Designing a Minibinder Against an AraC-Type DNA-Binding Protein

The target is an AraC-type DNA-binding protein, or possibly one domain of it.

Target sequence: MRVVHDHIVALKEFIEGHLDETLSISVIADNYCVSISTLRKQFKKQYSIPLYKFILKQRMERAMLMLKERRHSITDISLMVGYNDLSNFTHAFTNYFGATPSCIVKNFDETAK

The site is largely helical and combines hydrophobic side chains with lysines and arginines. An 86-residue minibinder meets it through its second and third helices and the loop between them.

Starting binder sequence: MSEEERRIVEMMERSREEIREGLRRLGAGEITAEEMLRELDRIQEESARLFLQGAPPLPEREELLDFLEKIDDLLDPVAEIEEAAQ

Co-folded model of the target and the binder:
Amino acid sequence: MRVVHDHIVALKEFIEGHLDETLSISVIADNYCVSISTLRKQFKKQYSIPLYKFILKQRMERAMLMLKERRHSITDISLMVGYNDLSNFTHAFTNYFGATPSCIVKNFDETAK
Amino acid sequence: MSEEERRIVEMMERSREEIREGLRRLGAGEITAEEMLRELDRIQEESARLFLQGAPPLPEREELLDFLEKIDDLLDPVAEIEEAAQ
């Protein structure tokens, strides 16, 4: 199987499995031997979402799941989804979900059944 | 505003001017659509890298995301011009 579709599916799976690493679109493009322009265009066409928004979405949704599992500190979760600074993670999370990570943990503890 | 926030704002201001000038030159026939796409790709890559690293909040919080969305809105029509020229 060898169509643009196949390596874009592989890219999506790579992103989903490597959120805890610093991602560079140029490094990803190099790994798949395509230009950055081609990679972005093909990804957006295939999935109807810009690549950078997809990465943000995956990071935020993974962080939410991990907060609800309550097996890791908020600091550890931020690193595990690819943030180098807790403050930056907290801002991104709060902008995305409308509540802080601490608020989510507190609300889940009080009312989850 | 922190020094990192200032650097990001300055980068966006320079990039906005580069885009404005590039679009003027594209419309005047001074550069090709392919040349404009390369410039937009460079600017978007830098901006996306900062956004994904969790750059500190800007005064209006979503300013970097808004900038990325404006760049993304430009990529499709310029790419269509470039494809038609090939």

The structures and binding outcomes described here are all computed predictions, not measurements. At the start, binder Phe51, Leu52 and Leu68 gather around target Tyr52, while binder Asp41, Glu69 and Asp72 form salt bridges with target Arg40, Lys53 and Lys44, respectively. Each round modifies the running best and is compared with it. Substitutions always refer to the binder.

Round 1. The substitutions are D41S, in helix 2, and L68M, in helix 3. Predicted outcome: a gain of affinity. Ser41 gives up the aspartate's contacts with target Ser37 and Arg40, while Met68, like the leucine, rests against target Tyr52. The binder shifts, gaining contacts with target Tyr83 and Ala92 but losing others, including its salt bridge to target Lys53. The new seating may be the benefit, though neither substitution can be credited alone. Both are carried forward.

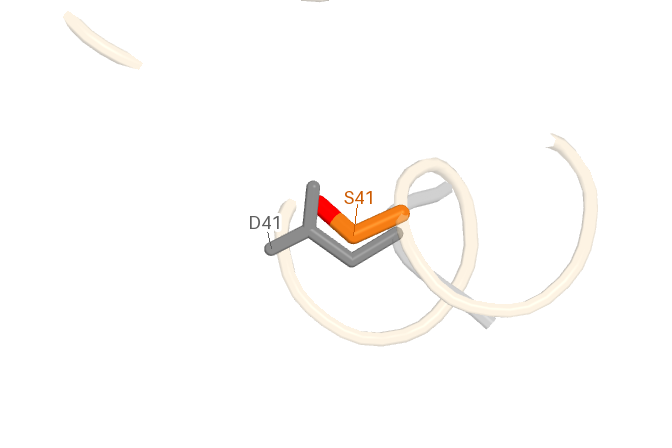
D41S, with the old binder overlaid on the new pose and no target residue near enough to draw; close-ups show old side chains in gray, new ones in orange and target residues in blue. Dashes in these pictures mark polar contacts in a single prediction; a bond that most other predictions lack is treated as absent in the text.

Round 2. After P57L, in the loop, predicted binding is worse than that of the running best. Pro57 lies against target Asn95, which the leucine only grazes, and binder Ala55 and Glu69 lose their packing against target Ala92 and Lys44. Proline restricts the backbone, so it may be holding the loop in a useful shape.

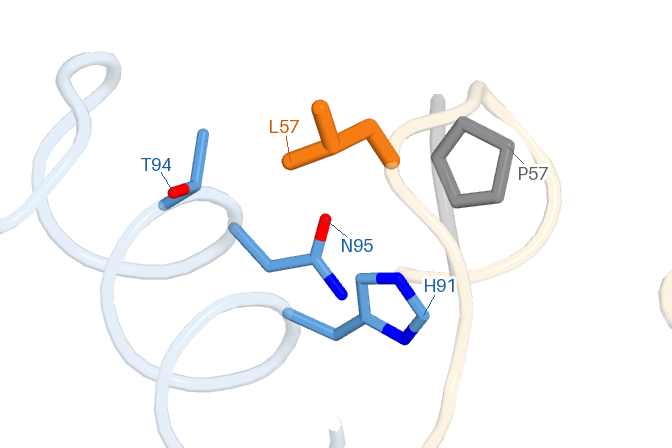
P57L near target His91, Thr94 and Asn95, with the old binder overlaid on the new pose.

Round 3. The effect of A48V, in helix 2, is to reduce predicted binding. Both alanine and valine touch target Tyr52, but binder Pro57 now loses contact with target Asn95. Valine is bulkier and less suited to a helix, and it may disturb a close fit without reaching any new partner.

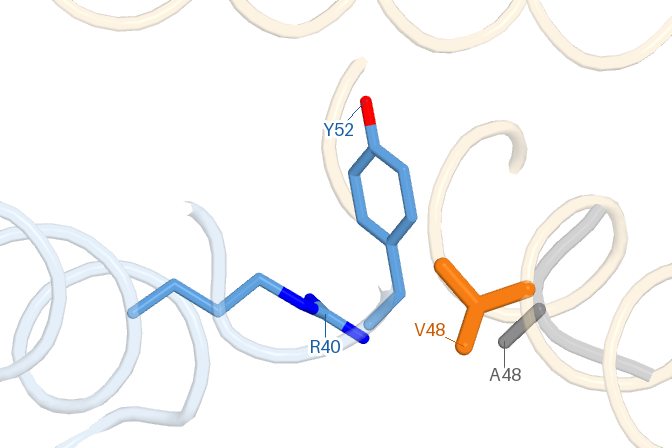
A48V with target Arg40 and Tyr52.

Round 4. With L37A and S47T in place in helix 2, modelled binding falls. Neither position has a lasting contact with the target before or after, yet binder Pro57 and Glu69 lose their packing against target Asn95 and Lys44. Local contacts do not explain this; altered packing within the binder is one possibility.

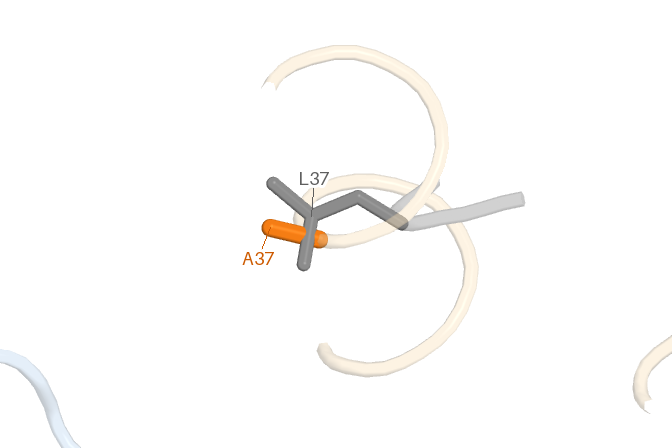
L37A, with no target residue near enough to draw.

Round 5. In a word, the prediction for the loop substitution P57Y is worse. Tyrosine preserves the contact with target Asn95, and binder Asp76 reaches target Lys41. However, binder Ala55 loses its hold on target Ala92 and Asn95, and binder Glu69 stops packing against target Lys44. Since leucine and tyrosine both unsettle Ala55, proline's value probably lies in shaping the loop.

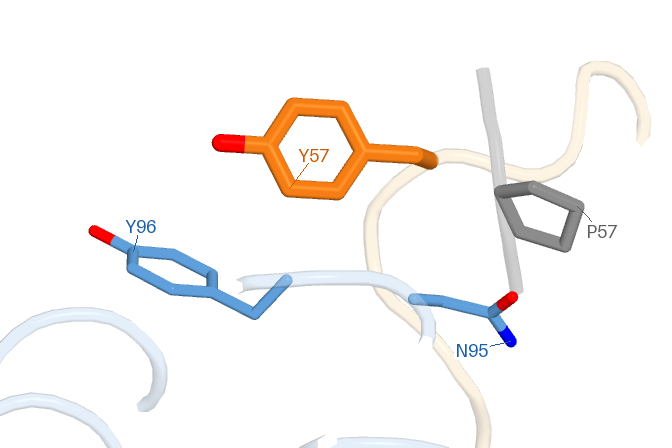
P57Y with target Asn95 and Tyr96.

Round 6. The substitution is R61L, in helix 3. Predicted outcome: a large gain of affinity. Arg61 only brushes target Leu56, Asn95 and Tyr96, and Leu61 has no lasting target contact. The binder shifts, however, and despite shedding some packing it forms hydrogen bonds from Ser41, Gln44 and the Leu52 backbone to target Ser37, Arg40 and Arg59, respectively. Removing a long, positive side chain may let it settle better against a basic surface. R61L joins the running best.

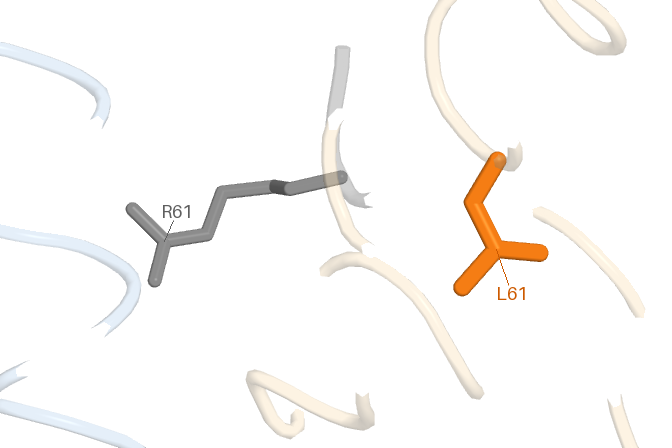
R61L, with the old binder overlaid on the new pose and no target residue near enough to draw.

Round 7. After E69H and D76S, both in helix 3, binding is expected to be weaker than that of the running best. Glu69 forms salt bridges with target Arg40 and Lys44, and Asp76 with target Lys41. His69 lies against target Pro50 and Tyr52 but replaces neither bridge, and Ser76 makes no stable contact. The lost charge pairing is the likely cost, although its division between the two positions is unknown.

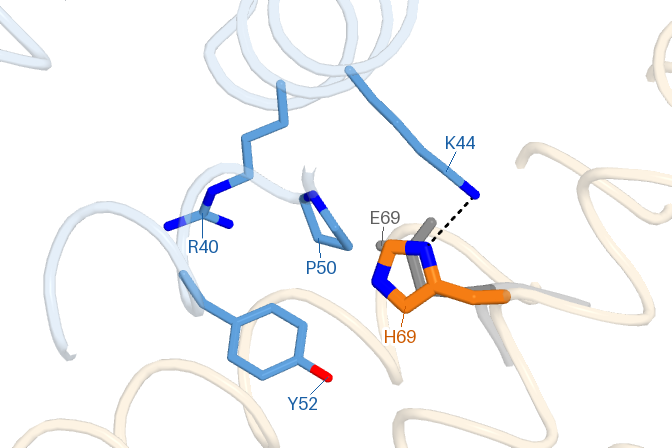
E69H with target Arg40, Lys44, Pro50 and Tyr52.

Round 8. What Q53Y does, at the end of helix 2, is lower the predicted affinity. The backbone of Gln53 hydrogen-bonds to target Asn88. Tyrosine instead leans on target Thr22 and Arg59, while binder Leu58 loses contact with target His91 and Ala92. Accommodating the ring appears to draw the neighboring segment away from more useful partners.

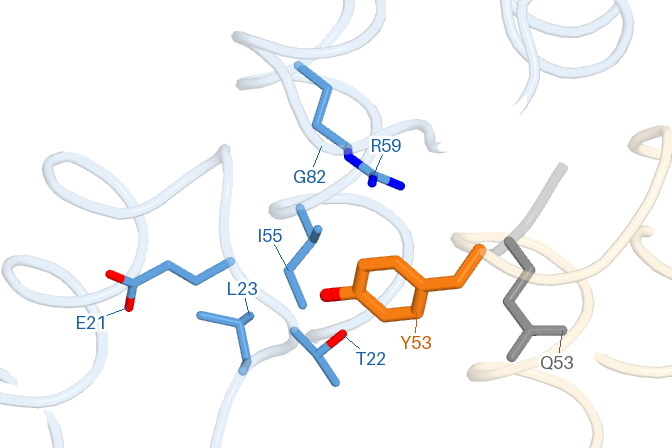
Q53Y with nearby target residues, including Thr22, Ile55 and Arg59.

Round 9. With L52Y in helix 2 and E62G in helix 3, predicted binding falls sharply. Leu52 normally nestles among target Tyr52, Ile55 and Leu56, with its backbone bonded to target Arg59, whereas Glu62 is peripheral. The variant cannot be placed reliably on the target, so its contacts are unknown. A larger, more polar side chain could crowd the hydrophobic patch, and glycine could weaken the helix.

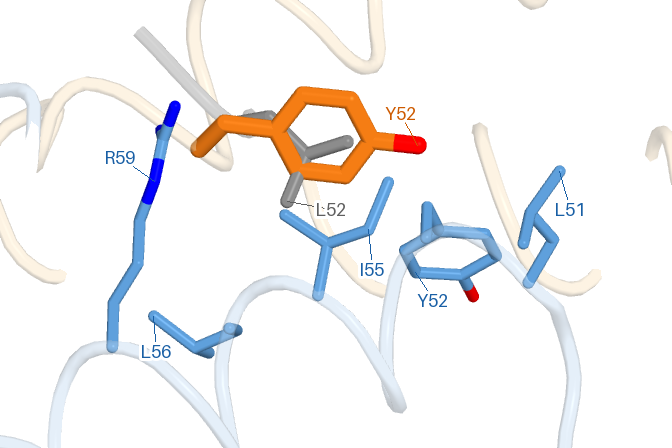
L52Y with target Leu51, Tyr52, Ile55, Leu56 and Arg59.

Round 10. Taken together, F51Y and L52F in helix 2 are predicted to be much worse. Tyr51 keeps the phenylalanine's contacts with target Tyr52 and Leu56. Phe52 keeps most of the leucine's contacts but loses target Leu56, and binder Ser41 switches its hydrogen bond from target Ser37 to Arg40. Both aromatic replacements of Leu52 accompany large predicted losses, suggesting that leucine's shape matters, though neither is tested alone.

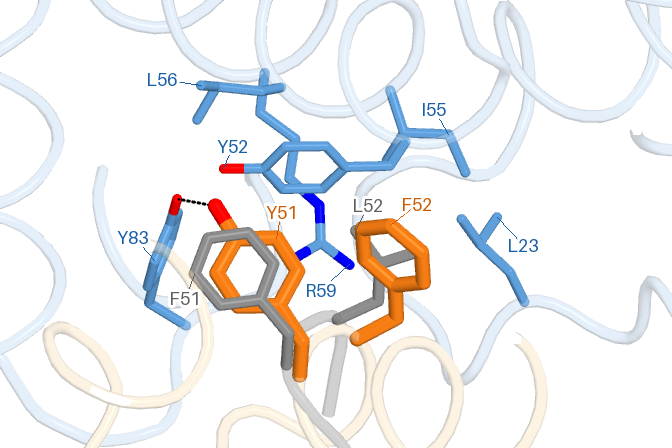
F51Y and L52F near target Tyr52, Ile55, Leu56 and Arg59, with the old binder overlaid on the new pose.

Round 11. The substitution is E45M, in helix 2. Predicted outcome: a large loss of affinity. Methionine keeps the glutamate's contact with target Ile36 and adds target Ile25, an apparently good hydrophobic match. Elsewhere, though, binder Ser41 loses its hydrogen bond to target Ser37, and binder Leu58 leaves target His91. These losses, or the removal of negative charge near a basic surface, may outweigh the local gain.

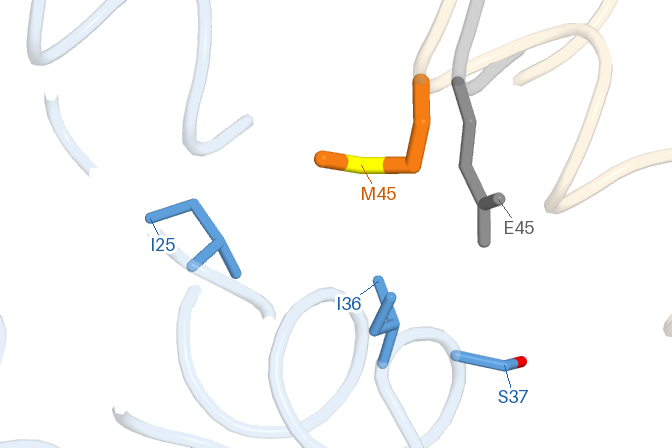
E45M with target Ile25, Ile36 and Ser37.

Round 12. After D72E and D73E in helix 3, modelled binding is far below that of the running best. The salt bridges to target Arg40 and Lys44 survive, and Glu72 also touches target Lys41. Yet binder Ser41, Gln53 and Leu58 lose contacts with target Ser37, Asn88 and Ala92, respectively. With charge unchanged, length is the likely problem: one extra methylene in each side chain may disturb the fit across the interface.

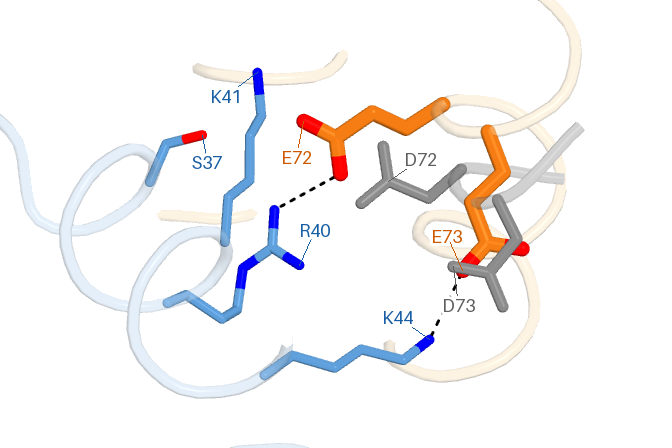
D72E and D73E with target Ser37, Arg40, Lys41 and Lys44.

Round 13. The joint effect of E62Q and D76N, in helix 3, is to weaken predicted binding. Position 62 remains at the fringe, but Asn76 cannot keep the aspartate's salt bridge to target Lys41. Binder Glu69 and Asp72 also lose their bridges to target Arg40, although binder Val78 gains contact with target Lys45. These amides preserve size while removing charge, which suggests that the helix's acidity matters.

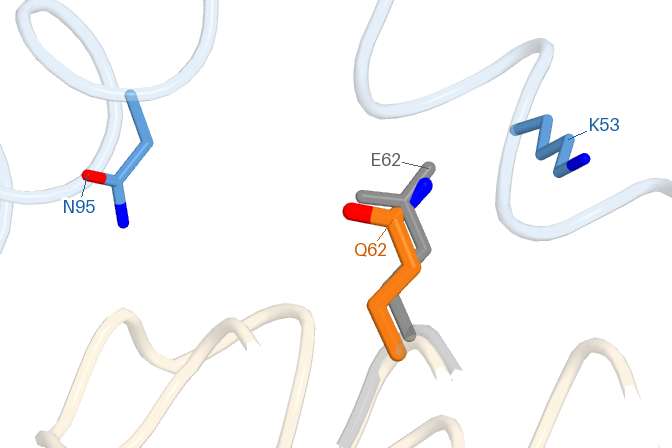
E62Q with target Lys53 and Asn95.

Round 14. With F51N in helix 2 and A55K in the loop, predicted binding stays about level. Asn51 retains little of the phenylalanine's packing against target Tyr52 and Leu56, and position 55 only skims target Asn88 before and after. Binder Glu62 gains a hydrogen bond to target Asn95, while binder Asp66 loses one to target Tyr52. The ring may be less important than it looks, or the changes may offset each other. The running best is retained.

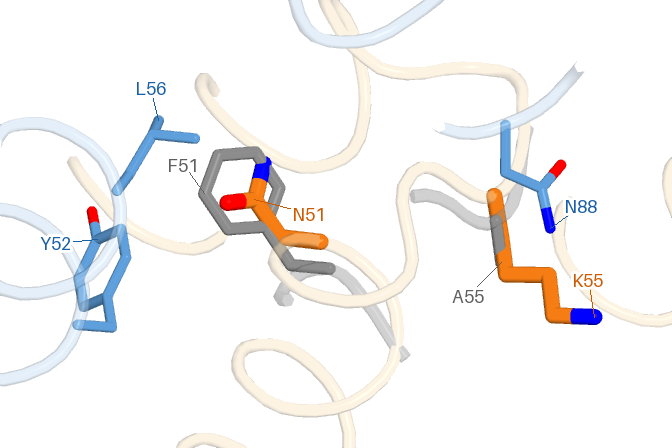
F51N and A55K with target Tyr52, Leu56 and Asn88.

Round 15. The one-word prediction for Q44M, in helix 2, is better. Glutamine's hydrogen bond to target Arg40 gives way to methionine packing against the same residue, with no other change in contacts. Arginine has a hydrocarbon stem, and a flexible nonpolar side chain may fit along it while leaving the charged tip available to the binder's acids. Q44M is carried forward.

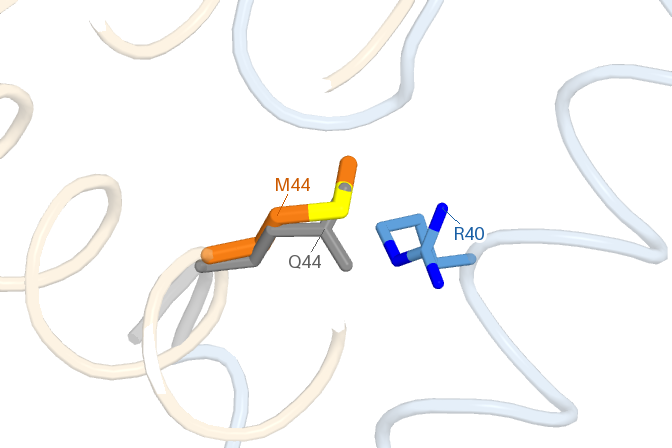
Q44M with target Arg40.

Round 16. The substitutions are G54H, in the loop, and E62S, in helix 3. Predicted outcome: a large loss of affinity. Neither position has firm target contacts before or after, but the binder shifts. Its Ala55, Pro56 and Met68 gain contacts, while its Glu45 leaves target Ile36 and its Leu58 leaves target His91 and Ala92. Glycine may permit a turn that histidine resists, although E62S could also contribute.

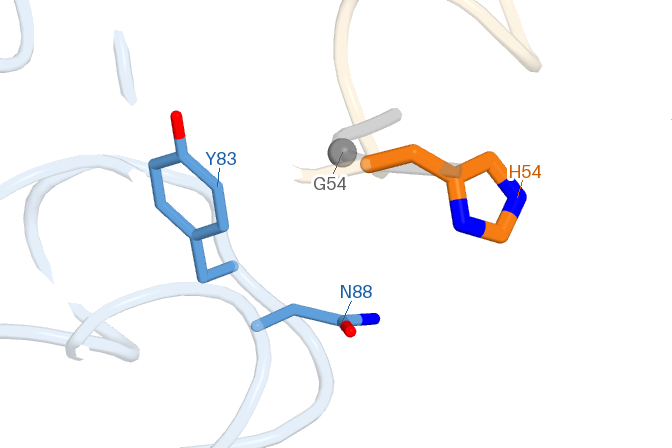
G54H with target Tyr83 and Asn88.

Round 17. After the loop substitution G54P, predicted binding is much worse than that of the running best. Proline, like glycine, only grazes target Asn88, but the binder again shifts. Its Leu65 and Met68 gain packing, while its Glu45, Leu52 and Gln53 lose contacts with target Ile36, Leu56 and Asn88, respectively. This isolated change supports the inference that the turn needs glycine's backbone freedom.

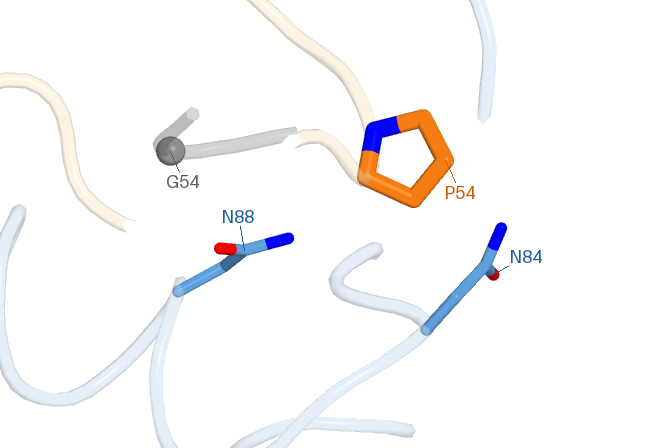
G54P near target Asn84 and Asn88, with the old binder overlaid on the new pose.

Round 18. What P59I does, near the start of helix 3, is greatly reduce predicted binding. Pro59 has only a glancing contact with target Asn95, and the variant has no reliable binding pose, so contacts offer no explanation. Proline often suits a helix's first turn and may help set its direction here.

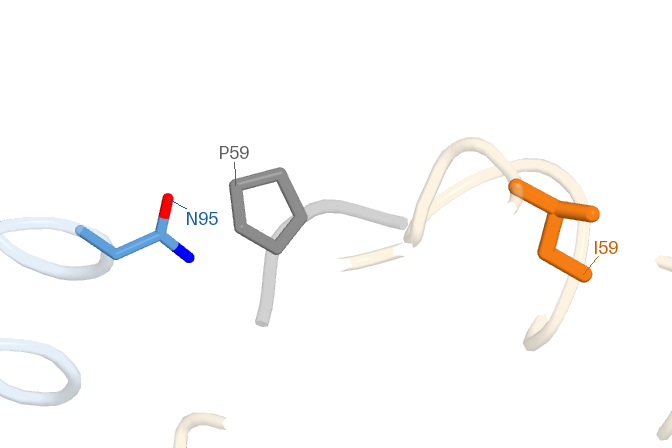
P59I near target Asn95, with the variant overlaid on the earlier design's pose.

The overall best design comes from round 15 and carries D41S, Q44M, R61L and L68M. It is predicted to bind far better than the starting design, and its interface is modelled with confidence.

Final binder sequence: MSEEERRIVEMMERSREEIREGLRRLGAGEITAEEMLRELSRIMEESARLFLQGAPPLPELEELLDFMEKIDDLLDPVAEIEEAAQ

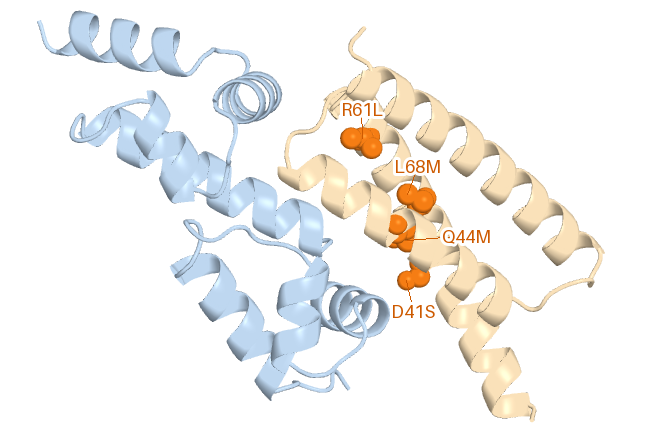
The final complex, with the target in pale blue, the binder in pale orange and side chains that differ from the start as orange spheres.

For this target, the predictions favor a snug hydrophobic center with acidic side chains alongside it. Binder Leu52 fits target Tyr52, Ile55 and Leu56, supported by binder Leu65 and the possibly replaceable Phe51. Binder Leu58 covers target His91 and Ala92, and the backbones of binder Leu52 and Gln53 bond to target Arg59 and Asn88. On helix 3, binder Asp66, Glu69, Asp72, Asp73 and Asp76 pair with the target's Arg40, Lys41, Lys44 and Lys53. On helix 2, the favored arrangement has a small, polar Ser41 at target Ser37, a nonpolar Met44 along target Arg40 and Glu45 beside target Ile36.

The predictions also favor binder residues that appear to set its shape and seating: Ala48, Gly54, Pro57, Pro59 and leucine rather than arginine at 61. They weigh against aromatic rings at 52 and 53, methionine at 45, neutralizing the acids of helix 3, and lengthening Asp72 and Asp73 together. A new local contact is not enough if it costs the binder its fit elsewhere.